Mutations in a minibinder directed at uroporphyrinogen-III synthase

The site examined on uroporphyrinogen-III synthase from Oxalobacteraceae posed a problem of mixed chemistry. Its helices and loops placed nonpolar side chains among charged and polar groups, so a binder had to cover the former without stranding the latter away from water. Mutations were made in a 64-residue minibinder, each on the best design so far, called the parent sequence. All structures and binding outcomes reported here came from computation, and none was measured.

Target sequence, possibly a single domain of the enzyme: MPRPVVLTRPIAQAEPLASRIRALGREVEVLPLLDISPLPDQAPLREALASLASYQLAAFVSPNAIDAAFAHIRRWPPGLQAAVVGEASRQALLAQGVPASLIASPADPAHSDTEHLLQALDLPALRGAKVLIVRGESGRELMADSFRAAGAEVTVLPSYRRAVPQMTPALAARLTELAATPADWIITSSEALRGLVGLLKELNKLTIVAMLQHHHLIVPHSRIAETARDLGFPNVTLTGSGDERVLAALQSRP

Starting binder sequence: DEDDFDLFLGAFKFFRYEMRQKGESYSSESVREFFESDSDFRSMLENEEFRKFFESFLDRLDKQ

Backbone model:
């Protein structure tokens, strides 16, 4: 029997890939390692986005940030540049009707990070510019710090909540069951990997940790692979971003 | 048992990563407390060879 595949994305985002993996004859388990939810109070988000036209650039850190913001944006202001670091976010902006000519993203899709986004921007023009960064409620300040270092007047706008799932007896039993049979785990963010670590810490069973450390991790970025190896996961495949690369890696064998 | 040594070393990497993320230092005492709270690990300590390895590991931590 081929090894099961574990998807760690939120359920709504996992299902398209899960269907494709099942079509390859693999069993798929979905274990979301991050819960994505709306902010409980939408008024600050709505009020900030009412002034969207006052900015020279609006950066979105993820498709989740785009989805949350566009619940409150009826029209994209003419001439406002949008910035994203990855192809999924670029496609989300296009789907919302942002003209392609107004979207800045890294020139090479294989380099989906803030440094390469900044290379795609006219940094001297950002000095003194008002920049809005739409992101999750918590997270790293790297993008904001990078734009500030370029001389921008940065406003950070939280737009969605991200949390590790709460431990329940059902989740504990699920992790124990998954640990018992070697699997291929698709982990697409450092936060998801840290979510797994947090759940394992709450479970507090060293044998389960050790069993999972023998599973295979499939990750899109070198920073996630490095973290996984630091955590004692020796079996890591680095694919690059995108579902097509995940599917190719699953077909290449262990 | 070789599997027990590998299990401990992997679990120690997990513990070490957690301490780095919290910005916390650790000692032989905190490592002992963390590992000896686990019943499966306590069962591993019944093996004399593994127990001597574990105590030596803790001694090396104290000398860093």
């Amino acid at each position: 029997m081929p090894r099961p595949v574990v998807l760690t994305r939120p359920i709504a985002q996992a299902e398209p890939l899960a269907s494709r993996i099942r079509a390859l004859g693999r069993e798929v388990e979905v274990l979301p390692l991050l819960d994505i939810s709306p902010l409980p109070d939408q008024a600050p988000l709505r009020e900030a986005l009412a002034s969207l036209a006052s900015y020279q650039l609006a950066a979105f850190v993820s498709p989740n940030a785009i989805d949350a913001a566009f619940a409150h944006i009826r029209r994209w202001p003419p001439g406002l540049q949008a910035a994203v670091v990855g192809e999924a976010s670029r496609q989300a902006l296009l789907a919302q009707g942002v003209p392609a000519s107004l979207i800045a993203s890294p020139a090479d899709p294989a380099h989906s990070d803030t440094e390469h986004l900044l290379q795609a921007l006219d940094l001297p023009a950002l000095r003194g510019a008002k920049v809005l960064i739409v992101r999750g409620e918590s997270g790293r300040e790297l993008m904001a710090d990078s734009f500030r270092a370029a001389g921008a007047e940065v406003t950070v706008l939280p737009s969605y909540r991200r949390a590790v799932p709460q431990m329940t007896p059902a989740l504990a039993a699920r992790l124990t069951e998954l640990a018992a049979t070697p699997a291929d785990w698709i982990i697409t963010s450092s936060e998801a990997l840290r979510g797994l670590v947090g759940l394992l810490k709450e479970l507090n069973k060293l044998t389960i940790v050790a069993m999972l450390q023998h599973h295979h991790l499939i990750v899109p970025h070198s920073r996630i692979a490095e973290t996984a190896r630091d955590l004692g996961f020796p079996n890591v495949t680095l694919t690059g971003s995108g579902d097509e690369r995940v599917l190719a890696a699953l077909q290449s064998r262990p | 048992d070789e599997d027990d040594f590998d299990l401990f070393l992997g679990a120690f990497k997990f513990f070490r990563y957690e301490m780095r993320q919290k910005g916390e230092s650790y000692s032989s005492e905190s490592v002992r407390e963390f590992f000896e709270s686990d019943s499966d690990f306590r069962s591993m300590l019944e093996n004399e060879e593994f127990r001597k390895f574990f105590e030596s590991f803790l001694d090396r931590l104290d000398k860093q």

The first step changed alanine 11 to glycine in the binder's first helix. The starting design had no reliable pose, so no contacts could be assigned to the alanine. The mutation gave a predicted gain and was kept. Gly11 lightly grazed target Leu206 and Gln213, which suggested that removing the methyl group let the helix approach the target more closely.

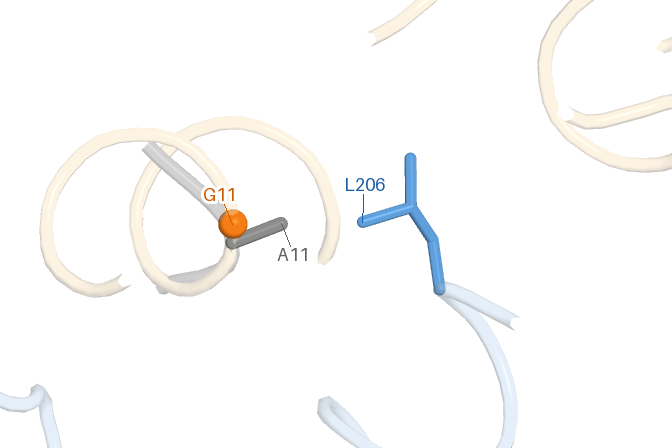
Alanine 11 to glycine beside target Leu206, with the old side chain in gray, the new one in orange and target residues in blue. The close-ups each come from a single predicted structure, whose polar contacts are dashed; only those that persist from model to model count as bonds in the text.

Step 2 changed serine 39 to aspartate, at a binder loop position that had no consistent contact with the target. The variant ranked lower than the parent sequence. Aspartate made no lasting contact either, so the interface offered no explanation.

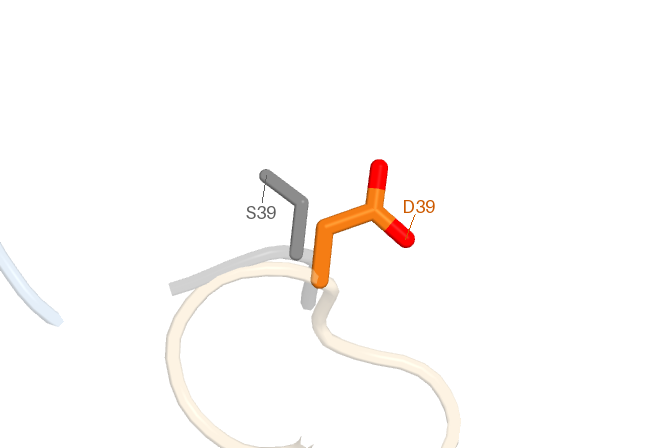
Serine 39 to aspartate, with no target residue near enough to be drawn.

Step 3 changed phenylalanine 5 to valine in the first helix, where the ring had no regular partner on the target. This variant came out behind in the prediction. Valine likewise stayed clear of the target, but binder Phe34 lost its packing on target Leu206. The effect may have been indirect, since a small, branched side chain can alter how a helix forms and packs.

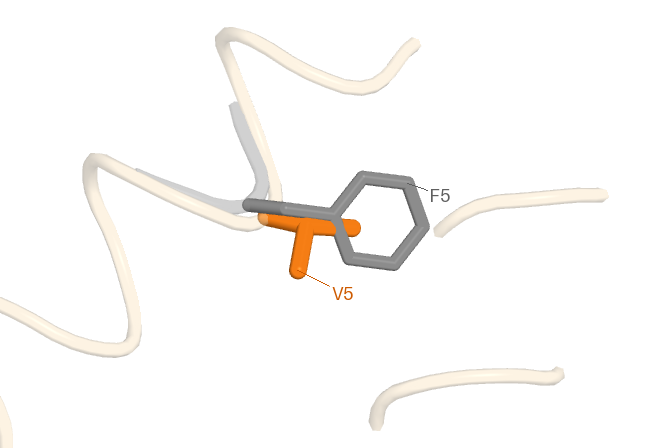
Phenylalanine 5 to valine, with no target residue within drawing range.

In step 4, phenylalanine 14 was mutated to tyrosine. This first-helix residue had rested against target Val197, Leu200, Lys201 and Val209. The result was a large predicted loss, and the variant could not be placed reliably on the target. The added hydroxyl probably fitted poorly in a largely nonpolar patch.

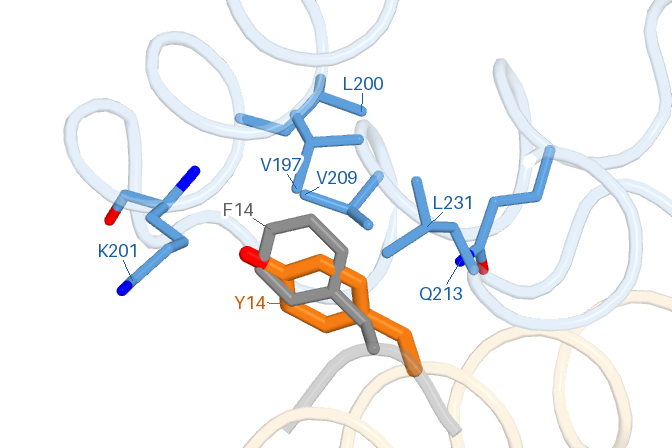
Phenylalanine 14 to tyrosine among target Val197, Leu200, Lys201, Val209, Gln213 and Leu231.

Step 5 changed phenylalanine 35 to valine, replacing a ring in the binder's second helix that lay against target Leu206. The variant ranked far lower and had no dependable pose. Valine was presumably too short to cover the leucine, and may also have supported the binder's own fold less well.

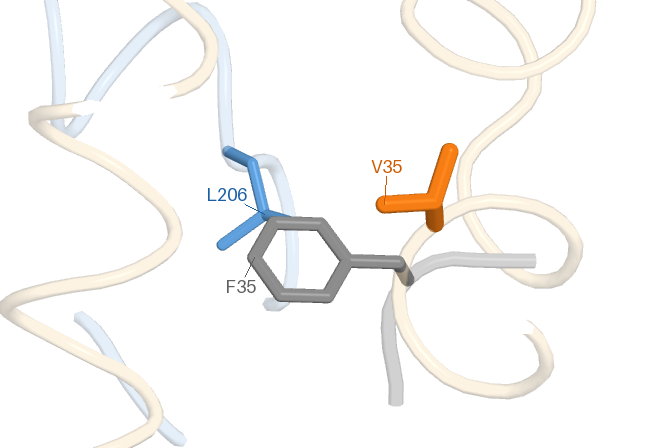
Phenylalanine 35 to valine near target Leu206.

Step 6 changed aspartate 38 to glutamate in the binder loop. The aspartate had packed against target Leu206 and hydrogen-bonded to its backbone. The variant was predicted to bind much more weakly, and its position on the target became uncertain. The longer side chain may have displaced the carboxylate from its backbone partner, leaving an unsatisfied charge beside the leucine.

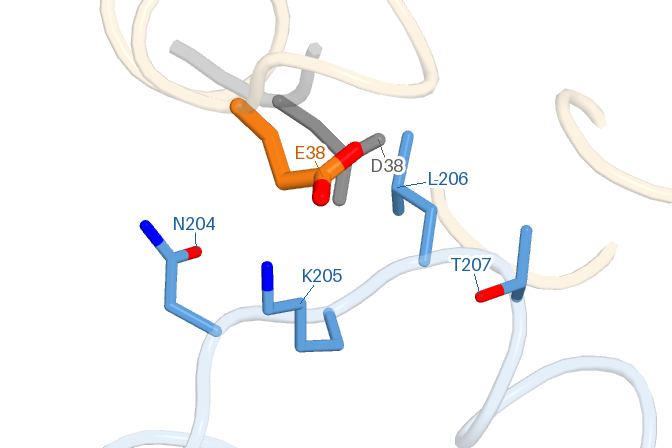
Aspartate 38 to glutamate beside target Asn204, Lys205, Leu206 and Thr207.

Step 7 changed aspartate 38 to phenylalanine, again replacing the side chain that met target Leu206 and its backbone. This produced a large predicted gain, and the variant became the parent sequence. Phe38 packed against target Asn204, Lys205 and Leu206, while neighboring binder Ser39 formed hydrogen bonds with Asn204, including a backbone-to-backbone link. Binder Lys22 no longer sat near the like charge of target Lys201, although packing of binder Leu7 on target Ala210 and of binder Phe34 on Leu206 was lost. The ring probably covered the target loop better than a carboxylate could and seated the binder loop for hydrogen bonding.

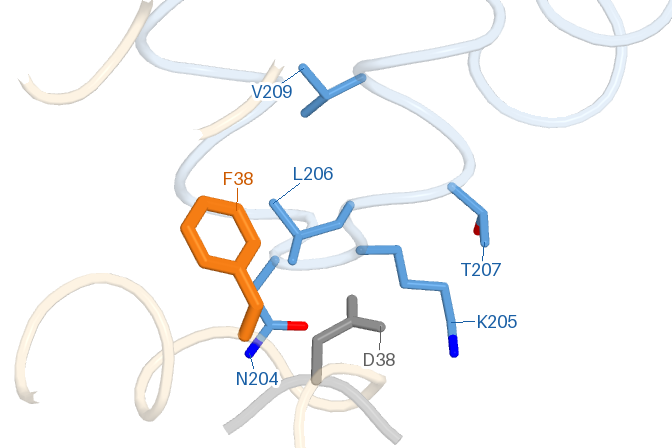
Aspartate 38 to phenylalanine beside target Asn204, Lys205, Leu206, Thr207 and Val209.

Step 8 changed serine 39 to lysine, at a position now hydrogen-bonded to both the backbone and side chain of target Asn204. The variant fell far behind in the prediction. Lys39 only brushed Asn204, the hydrogen bonds were gone, and binder Lys22 again approached target Lys201. A small, neutral polar residue appeared to suit this loop better than a charged one, and nearby target Lys205 may also have repelled the lysine.

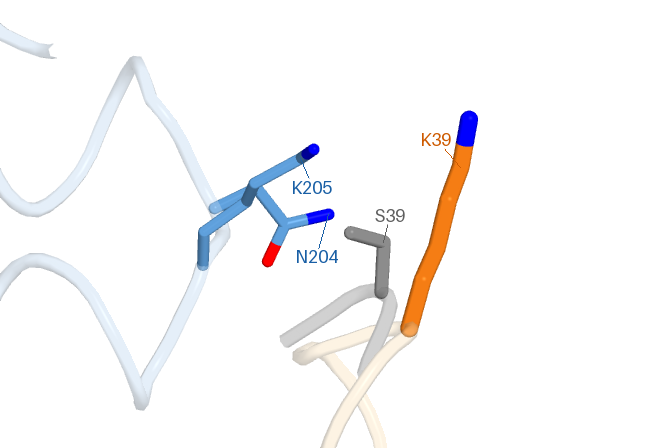
Serine 39 to lysine near target Asn204 and Lys205.

In step 9, tyrosine 17 was mutated to alanine in the first helix, removing a ring that lay on target Thr227 and Leu231. A large predicted loss followed. Ala17 touched target Asp230 and Leu231 but not Thr227. Elsewhere, binder Ser39 lost its bond to the target Asn204 side chain, and binder Met44 left target Leu206. A methyl group probably could not fill the space of the ring, allowing the whole binder to shift.

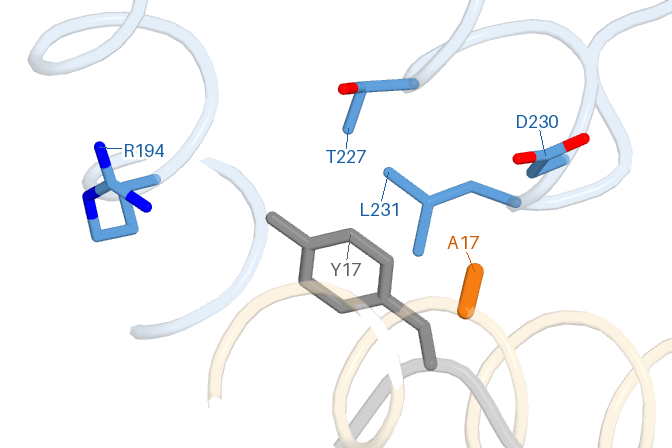
Tyrosine 17 to alanine among target Arg194, Thr227, Asp230 and Leu231.

Step 10 returned to phenylalanine 14 to tyrosine, now in the parent sequence carrying Phe38, where Phe14 packed against target Val197 and Leu231. The variant again ranked far lower. This time it had a pose, with Tyr14 against Val197, Lys201 and Leu231. Binder Leu7 reached target Ala210 and binder Tyr17 reached target Arg194, but binder Ser39 lost its bond to the target Asn204 side chain. The added packing evidently did not offset the likely cost of burying a hydroxyl.

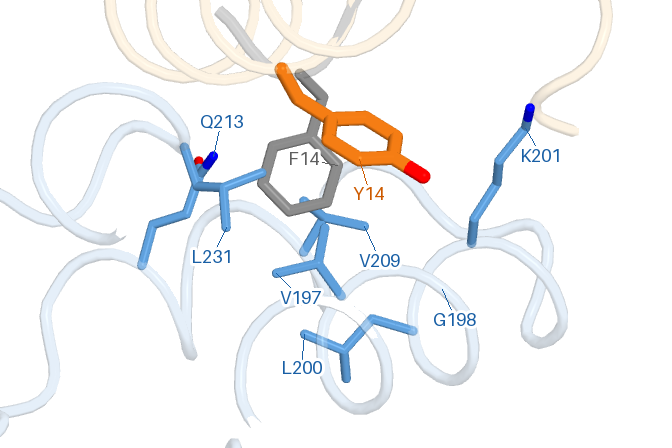
Phenylalanine 14 to tyrosine, with target Val197, Leu200, Lys201, Val209, Gln213 and Leu231 among the residues drawn.

Step 11 changed aspartate 40 to tyrosine. This binder loop residue had packed against target Lys205 and Leu206, and had hydrogen-bonded to the backbone of Leu206 and Thr207 and to the Thr207 side chain. The variant was predicted to bind far more weakly, with no reliable pose. A bulky ring probably could not reproduce the bonds of a compact carboxylate at the start of a target helix, where backbone amides tend to be exposed.

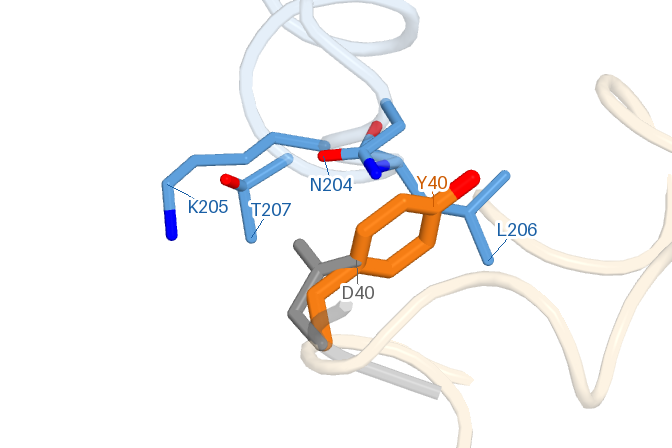
Aspartate 40 to tyrosine, overlaid on the parent sequence's pose beside target Asn204, Lys205, Leu206 and Thr207.

Step 12 changed phenylalanine 14 to lysine, replacing the ring that contacted target Val197 and Leu231. The prediction showed a large loss and no settled placement. As with tyrosine, the likely cause was a polar group in a nonpolar patch, this time carrying a full charge.

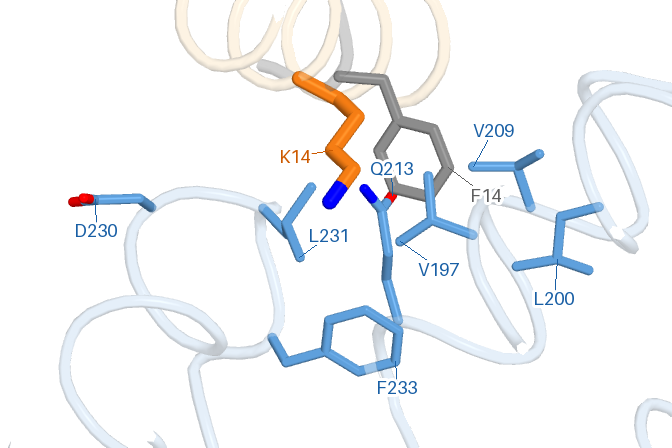
Phenylalanine 14 to lysine, overlaid on the parent sequence's pose near target Val197, Leu200, Val209, Gln213, Asp230, Leu231 and Phe233.

Step 13 changed methionine 44 to tyrosine in the binder's third helix, where methionine touched target Leu206. The ranking was essentially unchanged, and the parent sequence was retained. Tyr44 hydrogen-bonded to target Thr207 in place of the leucine contact. Binder Leu7 moved from Thr207 to target Ala210, and binder Ser39 lost its bond to the target Asn204 side chain. These exchanges appeared to cancel out.

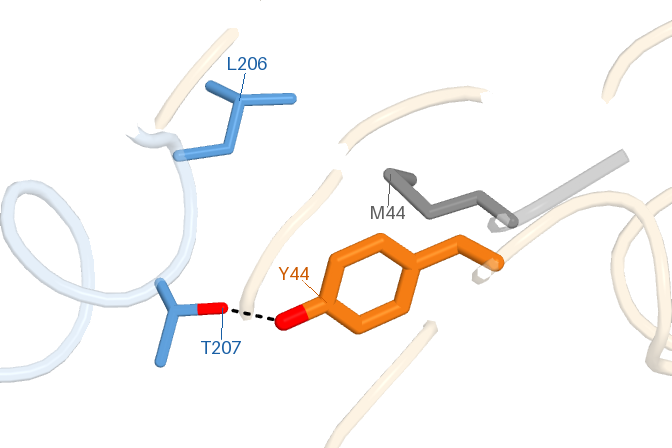
Methionine 44 to tyrosine near target Leu206 and Thr207.

In step 14, aspartate 40 was mutated to asparagine, altering the side chain that engaged target Lys205, Leu206 and Thr207. The variant came out far behind in the prediction and lacked a dependable pose. Because asparagine is close to aspartate in size, bulk alone could not account for the sensitivity of this position. The negative charge and the hydrogen-bond-accepting oxygens of the carboxylate probably mattered.

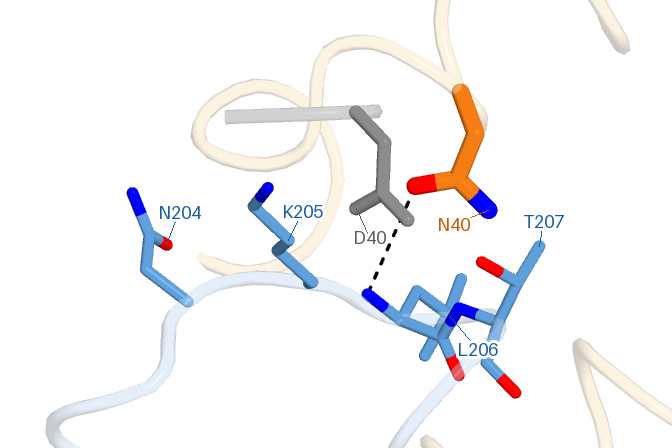
Aspartate 40 to asparagine beside target Asn204, Lys205, Leu206 and Thr207.

Step 15 changed lysine 13 to alanine in the first helix, where the lysine lay against target Gly232. The variant was predicted to bind more tightly and became the parent sequence. Ala13 packed against target Leu231, binder Tyr17 gained contact with target Arg194, and binder Phe38 reached target Lys201. Replacing a long, charged side chain with a small, helix-favoring one may have let the helix settle closer.

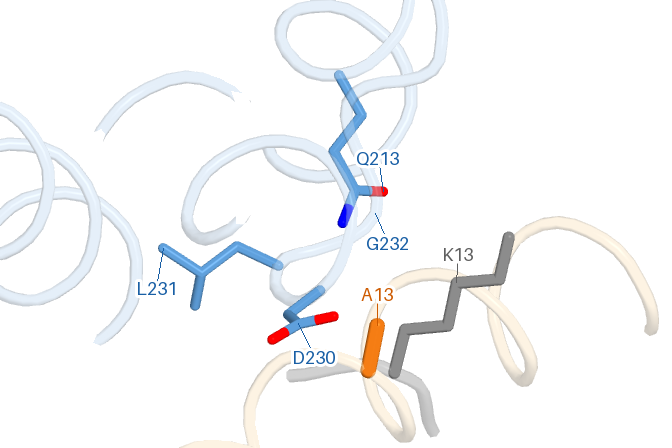
Lysine 13 to alanine near target Gln213, Asp230, Leu231 and Gly232.

Step 16 repeated aspartate 40 to tyrosine in the parent sequence carrying Ala13. The aspartate still packed against target Lys205 and Leu206 and hydrogen-bonded to Leu206 and Thr207. Once more there was a large predicted loss, and no pose could be trusted. The change in the first helix had apparently not eased the need for a carboxylate in the loop.

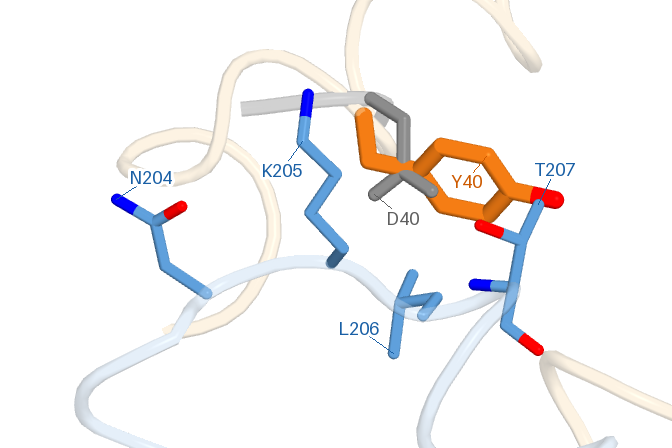
Aspartate 40 to tyrosine, overlaid on the pose of the Ala13 parent sequence beside target Asn204, Lys205, Leu206 and Thr207.

Step 17 changed phenylalanine 38 to glutamate, replacing the ring that spanned target Lys201, Asn204, Lys205 and Leu206. The variant ranked far lower and could not be placed with confidence. Despite the nearby lysines, phenylalanine had ranked above both acidic residues here, suggesting that nonpolar coverage counted for more than opposite charge.

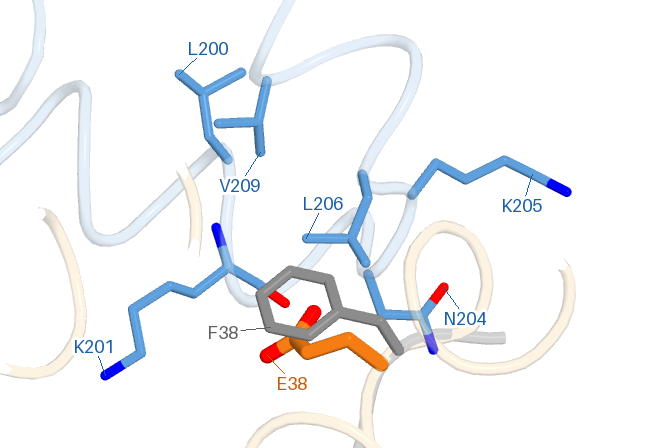
Phenylalanine 38 to glutamate, overlaid on the parent sequence's pose near target Leu200, Lys201, Asn204, Lys205, Leu206 and Val209.

The best design overall combined alanine 11 to glycine, aspartate 38 to phenylalanine and lysine 13 to alanine. It ranked far higher than the starting design, and its interface was predicted with confidence.

Final binder sequence: DEDDFDLFLGGFAFFRYEMRQKGESYSSESVREFFESFSDFRSMLENEEFRKFFESFLDRLDKQ

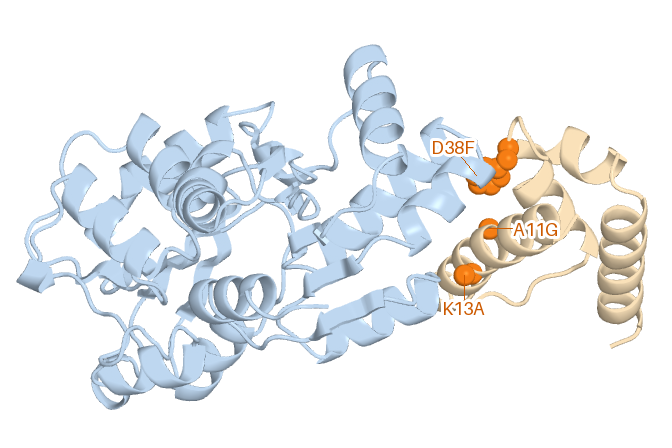
The whole final complex, with the target in pale blue, the binder in pale orange and the side chains that differ from the start as orange spheres.

On the binder's first helix, the predictions favored phenylalanine at position 14, against target Val197, Leu200, Val209, Gln213 and Leu231, and a large ring at 17, where tyrosine covered Arg194, Thr227 and Leu231. Small residues were preferred at 11 and 13. Binder Gly10 hydrogen-bonded to target Gln213, and binder Glu18 and Arg20 formed salt bridges with target Lys201 and Asp230, respectively, although these positions were not varied.

Around target Leu206, the predictions favored a nonpolar enclosure, supplied by binder Leu7, Phe35, Phe38, Phe41 and Met44, with position 44 also tolerating tyrosine. The binder loop did best with an aromatic ring at 38, serine at 39 to bond with target Asn204, and aspartate at 40 to bond with Thr207 and the adjacent backbone. The changes to avoid, by these predictions, were a hydroxyl or charge at 14, shrinking the rings at 5, 17 or 35, an acid at 38, a charge at 39, and loss of the carboxylate at 40.